# Substitutions in a minibinder against flavin reductase

The target was a flavin reductase from Pseudomonadota. The site addressed by the 64-residue minibinder comprised two short strand segments, the loop joining them, and an adjacent helical surface.

Target sequence: MNQPSKDELAAQYKAGMRRLAAGVSLITTGHGETQAGLIATAVNSVSADPPTLLICVNQSASAHDIIAACGNFCVNILPTACIDIAGQFSSSARRSERFASGEWRTLASGAPVLCDALASFDCRVTQQIAYHSHTIFLGEILDVRVTETEVEPLIYLDRNFHRGVSPYQLNPA

Starting binder: MTIREVFDLLYELDEEERKRLGRKKRTLDERNKIVIAMGKYYKEKGGQISEEEARARLRYLLSQ

The predicted pose of the binder on its target:
Amino acid sequence: MNQPSKDELAAQYKAGMRRLAAGVSLITTGHGETQAGLIATAVNSVSADPPTLLICVNQSASAHDIIAACGNFCVNILPTACIDIAGQFSSSARRSERFASGEWRTLASGAPVLCDALASFDCRVTQQIAYHSHTIFLGEILDVRVTETEVEPLIYLDRNFHRGVSPYQLNPA
Amino acid sequence: MTIREVFDLLYELDEEERKRLGRKKRTLDERNKIVIAMGKYYKEKGGQISEEEARARLRYLLSQ
């Protein structure tokens, strides 16, 4: 019985997860005058047919219950240029600034869509799975917007936002 | 009614009640509680409610 204690395991878990670099998304939800969002890295593809992705959302996030109520969300893949918007949605103290700047539209679901995103996946919630502190929302993709610009993604690593990446040359001539 | 039509109705009824009663505009948190409660009710009804049912429930929630 050489398992770590629960406290040791939790600490190791957190330290390990800080090693995982991830693209930063802005998850948005709502309809009309109701708008909410959160910054997230727990976004994953599920299926191409039908087009489906998932998000994993802390139940304490202010947007969680709005996603559940509205039955929609949009995954907005953030470029480095959107670092201030990422800051607005990363701090509860900046909640009043959200949606007041930037350019926004709607697609099929009615969720806010950030025009400056690298890509936006507009989804209808088809299933939600509560598990401990989090809910996995499965979303059928109703529409996709892809921006025809140079791809400079915002990255989250080791508790910090980072600029995108340069291609690695693996095959020197 | 779709959930989007229900929330459009919520916004309409909220404005009517605010003007009729001389109330201040609800805060975002106050509106979010009503949105969440109505969304839960909509799901309990299997995602199908009449306009009459929606109005009745929304007026109840707005009166709280």

All structures and effects on binding described here were computational predictions, not laboratory measurements.

In the starting model, binder helix 1 placed R4, D8 and Y11 around target H31, and F7 against target A69 and C70. On helix 2, R31 formed a salt bridge with target E33, V35 met target T34, N32 and I36 covered the target's D65/I66 patch, and K43 hydrogen-bonded to target A68 and Q128. Each design was made from, and compared with, the best one so far, termed the parent.

## Design 1: R4→Y and Y11→K

R4→Y and Y11→K were tried together, and predicted binding dropped. Y4 still lay against target H31 but lacked the hydrogen bonds that R4 had made with target H31 and A108. K11 reached only target E33, giving up the tyrosine's hydrogen bonds to target H31 and T34. Either loss could have loosened helix 1.

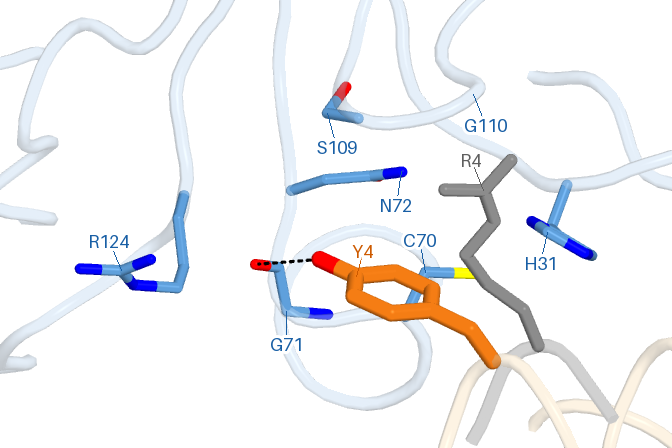
R4→Y, with the old side chain in gray, the new one in orange, and target residues including H31, C70 and S109 in blue. These views use one predicted model apiece and draw its polar contacts as dashes; a bond that most other predictions lack is treated as absent in the text.

## Design 2: I3→F, F7→W and R31→D

In the I3→F, F7→W and R31→D variant, the modelled interaction was greatly weakened, and the binder could not be placed reliably. Two larger side chains may have crowded target A69 and C70, while aspartate would have put a negative charge near target E33. These possible effects were not separated.

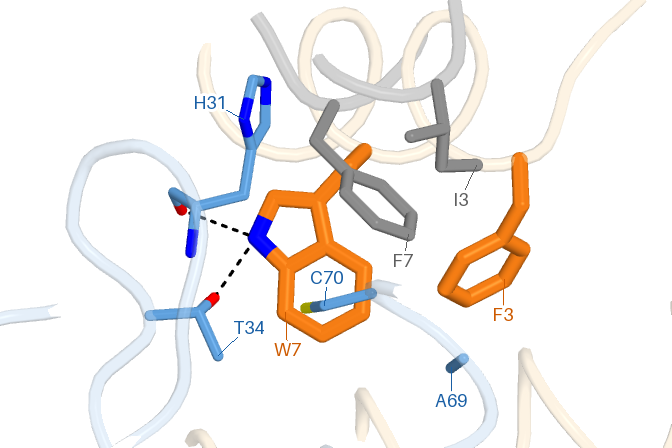
F7→W and I3→F beside target H31, T34, A69 and C70.

## Design 3: I3→R

After I3→R, the binder was predicted to hold the target more loosely than the parent did. Isoleucine had only grazed target A69 and C70, whereas arginine hydrogen-bonded to the target's A69 backbone and rested against C70 and G71. However, the hydrogen bonds from binder R4 to target H31 and from binder K43 to target Q128 disappeared, suggesting that the new contacts displaced more useful ones.

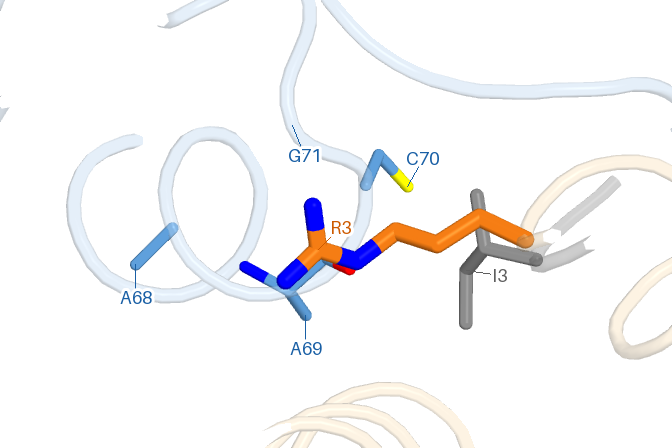
I3→R beside target A68, A69, C70 and G71.

## Design 4: I3→S, R4→M and F7→G

I3→S, R4→M and F7→G, when placed in the parent, shifted computed binding very unfavorably, leaving no dependable model of the complex. Glycine removed the ring that had covered target A69 and C70, and it also tends to destabilize helices. Both were plausible causes, as was the loss of the polar side chain of binder R4.

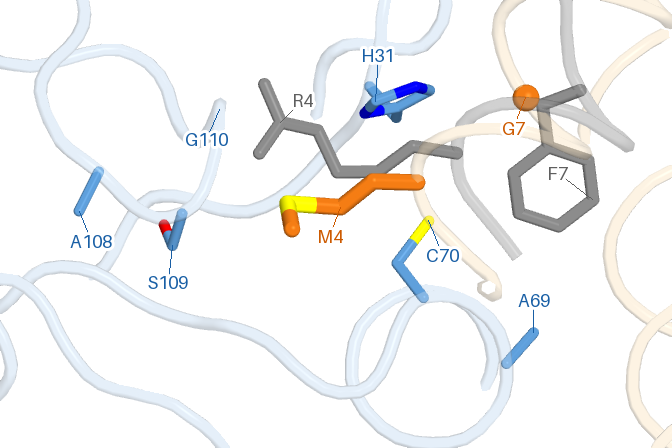
R4→M and F7→G near target H31, A69, C70 and A108.

## Design 5: I3→A and Y11→I

When the binder took on I3→A and Y11→I, the predicted result was weaker binding. Binder position 3 remained peripheral, but isoleucine could not supply the tyrosine's hydrogen bonds to target H31 and T34. The binder shifted, separating its R4 from target H31 and its F7 from target A69. A new salt bridge between binder K25 and target E33 apparently did not compensate.

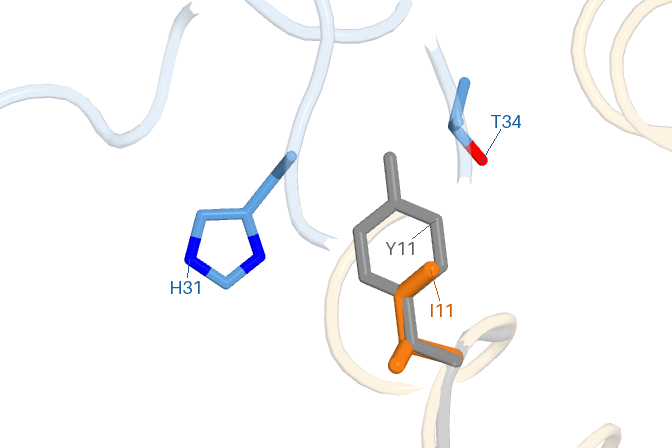
Y11→I near target H31 and T34, with the old binder superimposed on the new pose.

## Design 6: L28→Q

With L28→Q, the binder held the target more firmly in the model. Leucine at this helix 2 position had made no consistent contact, and glutamine only brushed target Q35. Nearby, binder R31 exchanged its salt bridge with target E33 for a hydrogen bond to target T34. An amide may have suited this polar edge better than leucine, although the direct contact explained little. This design became the parent.

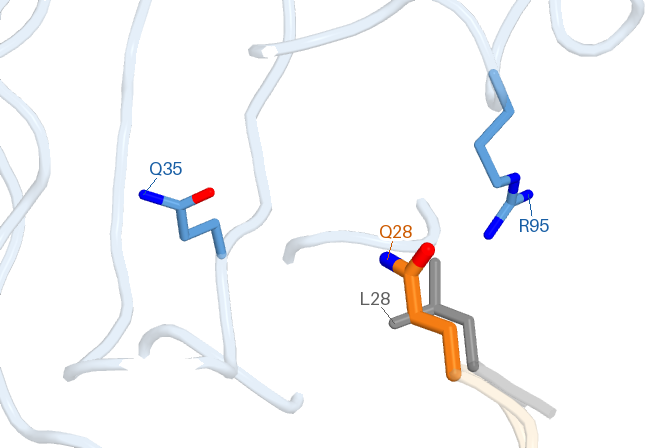
L28→Q near target Q35 and R95.

## Design 7: R4→S, G39→A and K43→R

R4→S, G39→A and K43→R were tried together, and predicted binding held steady. S4 kept the backbone hydrogen bond to target H31 but lost the bond to target A108. Binder A39 settled against target A69 and binder R43 bonded to the target A68 backbone, while binder R31 released target T34. Gains and losses may have cancelled, and the parent was retained.

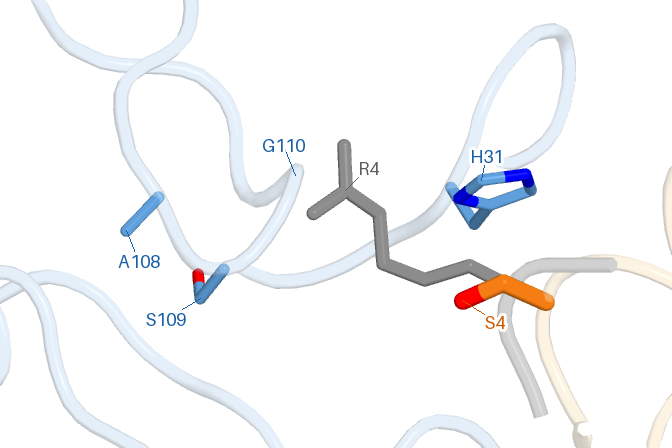
R4→S beside target H31, A108, S109 and G110.

## Design 8: I36→V and E44→A

In the I36→V and E44→A variant, the computed interaction was essentially preserved. The shorter valine kept contact with target D65 but no longer reached target I66, so that contact appeared dispensable. Binder position 44 had no stable partner on the target before or after. Neither substitution was adopted from this design.

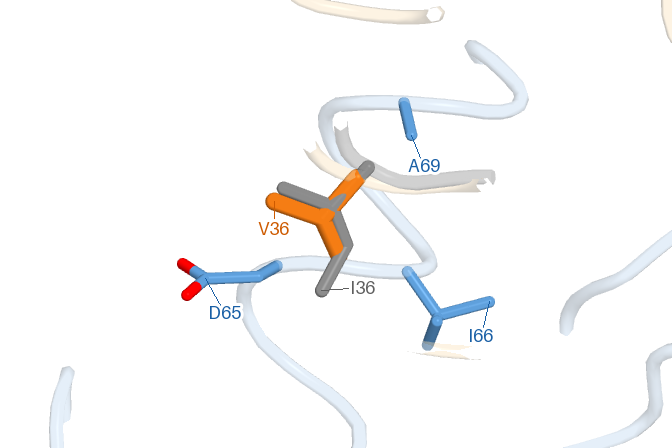
I36→V beside target D65, I66 and A69.

## Design 9: N32→M and I36→K

After N32→M and I36→K, the binder was expected to hold the target far more loosely than the parent did. Both new side chains retained their predecessors' neighbors, target I66 for M32 and target D65 and I66 for K36, and the lysine formed no salt bridge. Elsewhere, binder R31 lost its hydrogen bond to target T34, but other polar contacts appeared. The contacts did not explain so large a decline.

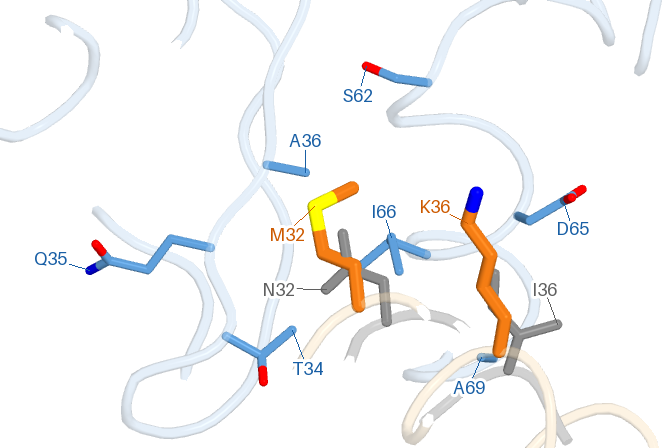
I36→K and N32→M near target Q35, A36, D65 and I66.

## Design 10: I3→K, D8→E and V35→I

I3→K, D8→E and V35→I, when introduced into the parent, sharply reduced predicted binding, and no reliable arrangement emerged. Binder D8 had hydrogen-bonded to target H31, and binder V35 had rested on target T34. An extra carbon at either position may have disturbed a close fit. Lysine at position 3 also resembled the arginine of design 3, but no single cause was isolated.

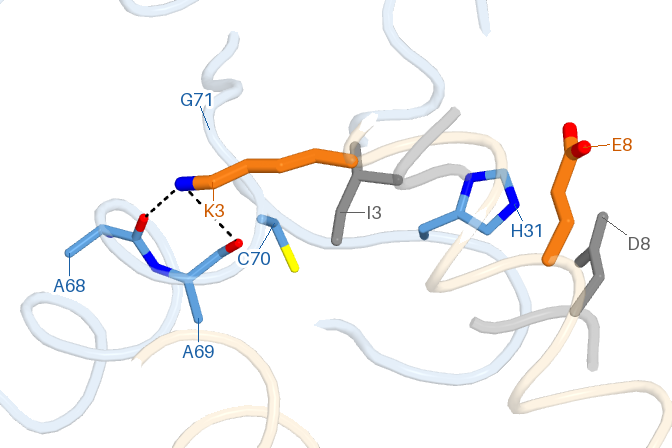
I3→K and D8→E near target H31, A69 and C70.

## Design 11: N32→I, I36→V and M38→F

When the binder took on N32→I, I36→V and M38→F, the result was a large loss of modelled binding, with its placement left uncertain. Because I36→V had been tolerated in design 8, the other substitutions were likelier causes. Branched I32 may have fitted poorly against target I66. Binder position 38 had lacked a steady target contact, so phenylalanine there may have disturbed the binder's own packing.

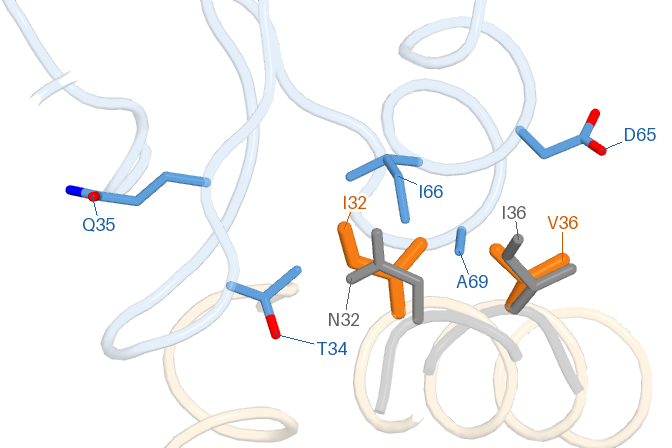
N32→I and I36→V near target T34, Q35, D65 and I66, with the variant superimposed on the parent's pose.

## Design 12: R4→L, I36→V and G39→S

With R4→L, I36→V and G39→S, the binder was predicted to hold the target more firmly. L4 preserved the packing and backbone hydrogen bond at target H31 without the bond to target A108, and V36 again kept only target D65. S39 sat against target A69, which glycine had scarcely reached.

Filling that gap may have helped, as may leucine's nonpolar surface beside the histidine ring. Alanine had made a similar contact with target A69 in design 7 without net gain, so credit could not be assigned. All three substitutions were carried forward.

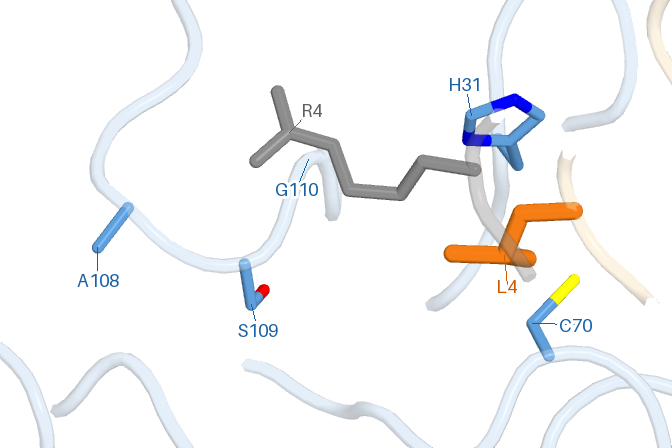
R4→L beside target H31, C70, A108 and S109.

## Design 13: D29→S and N32→H

D29→S and N32→H were tried together, and predicted binding rose. Serine gave up the aspartate's salt bridge with target R95. Histidine kept the asparagine's contact with target I66, extended it to target A36, and hydrogen-bonded to the target Q35 backbone. Binder Q28 and R31 also closed against target T34.

A flat ring capable of hydrogen bonding plausibly suited this mix of exposed backbone and nonpolar side chains, although neither substitution was tested alone. Both entered the parent.

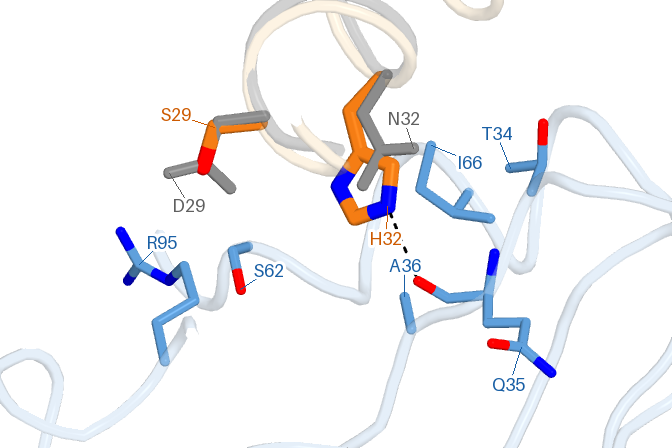
N32→H and D29→S near target Q35, A36, I66 and R95.

## Design 14: R31→N

In the R31→N variant, the modelled interaction was about as strong as before. Arginine had lain along target E33 and T34 and bonded to the E33 backbone. Asparagine instead hydrogen-bonded to target T34, suggesting that a neutral polar residue could serve here as well as a charged one. The parent kept R31.

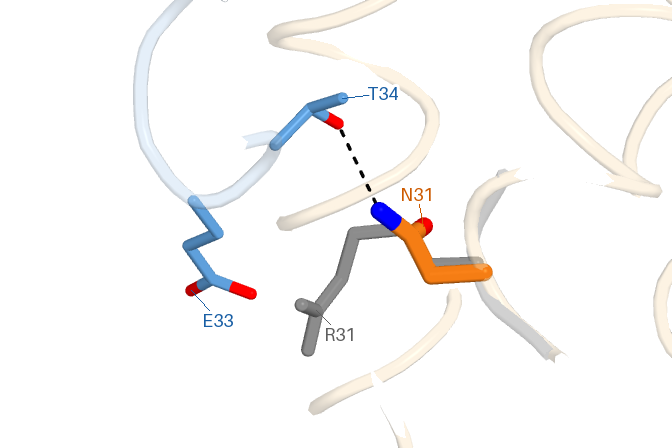
R31→N beside target E33 and T34.

## Design 15: F7→L, D8→K and Y11→F

After F7→L, D8→K and Y11→F, the binder's computed hold was far looser than the parent's. L7 kept target C70 but lost target A69, and K8 lacked the aspartate's hydrogen bond to target H31. Without the hydroxyl, F11 made no hydrogen bonds to target H31 or T34 and lay only against target E33. Binder L4 also detached from target H31. The combined loss of contacts around that histidine probably drove the decline.

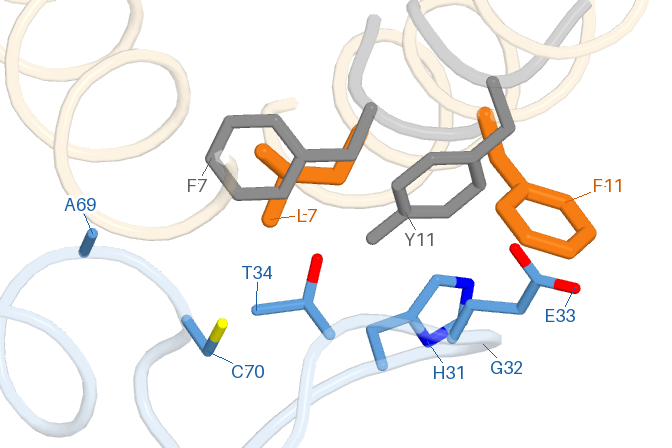
Y11→F and F7→L near target H31, E33, T34, A69 and C70.

## Design 16: I3→V

I3→V, when placed in the parent, left predicted binding about where it was. Both side chains made only glancing contact with target A69, consistent with a rim position where one fewer carbon mattered little. The substitution was not retained.

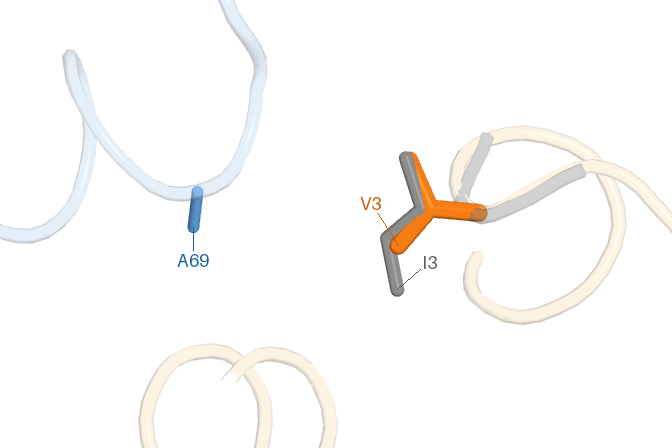
I3→V beside target A69.

## Design 17: K25→Y and S29→A

When the binder took on K25→Y and S29→A, the predicted result was much weaker binding, with no trustworthy bound structure. In the parent, loop residue K25 had no persistent target contact, and S29 only skimmed target R95. These contacts did not account for the loss, though an effect on the binder's loop or the start of helix 2 was possible.

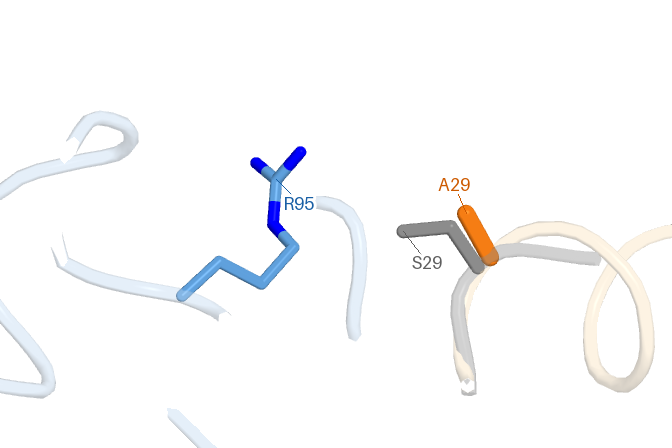
S29→A near target R95, with the variant superimposed on the parent's pose.

## Design 18: Y11→I

With Y11→I alone, the binder held the target less firmly in the model. Tyrosine had covered target H31, G32 and E33 and hydrogen-bonded to target H31 and T34. Isoleucine hardly reached this loop. Binder R31 also lost its bond to the target E33 backbone, and binder D14 lay close to that like-charged glutamate. The result supported loss of the tyrosine as a contributor in designs 1, 5 and 15.

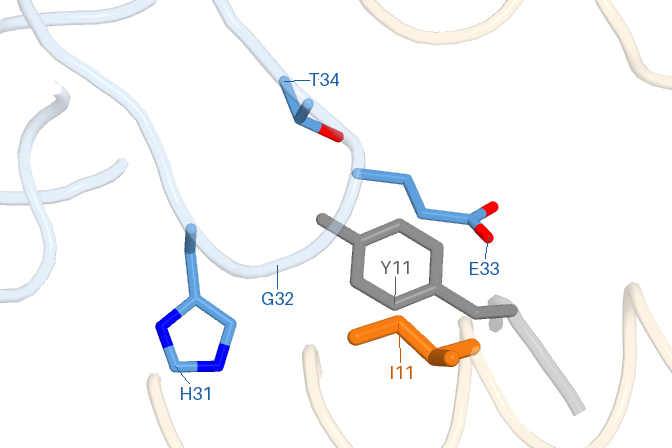
Y11→I beside target H31, G32, E33 and T34.

## The resulting binder

Design 13 was the best overall, carrying R4→L, L28→Q, D29→S, N32→H, I36→V and G39→S. It was predicted to bind far better than the starting binder, and its interface was modelled with confidence.

Final sequence: MTILEVFDLLYELDEEERKRLGRKKRTQSERHKIVVAMSKYYKEKGGQISEEEARARLRYLLSQ

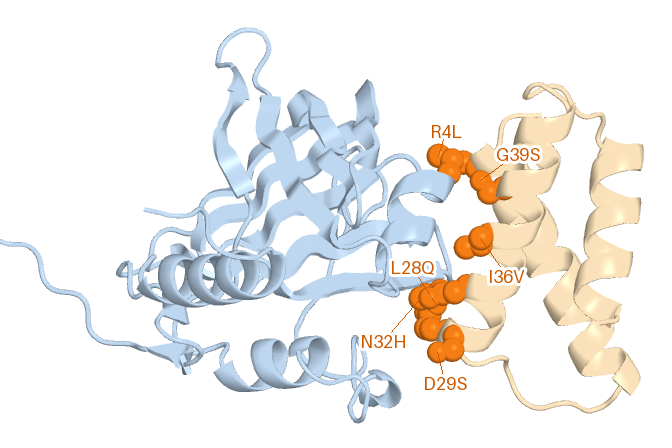
The final complex, with the target in pale blue, the binder in pale orange, and side chains that differ from the start as orange spheres.

## What the predictions favored

On binder helix 1, the predictions favored a close grip around target H31. Tyrosine at position 11 supplied a ring for packing and a hydroxyl for hydrogen bonding, supported by aspartate at 8 and by phenylalanine at 7 over target A69 and C70. Position 4 did not require arginine, as designs with leucine or serine kept the backbone hydrogen bond to target H31.

On helix 2, they favored polar residues able to bond along target E33 to Q35: glutamine at 28, arginine or asparagine at 31, and histidine at 32, introduced with serine at 29. Compact side chains completed the surface, with valine at 35 on target T34, valine at 36 on target D65, and serine at 39 on target A69. The final interface needed no salt bridge.

The clearest changes to avoid were replacing binder Y11 and placing arginine at binder position 3. Designs that replaced binder F7 or D8, put methionine or isoleucine at 32, or combined K25→Y with S29→A were also predicted to bind much more weakly, although those substitutions were examined only in combination.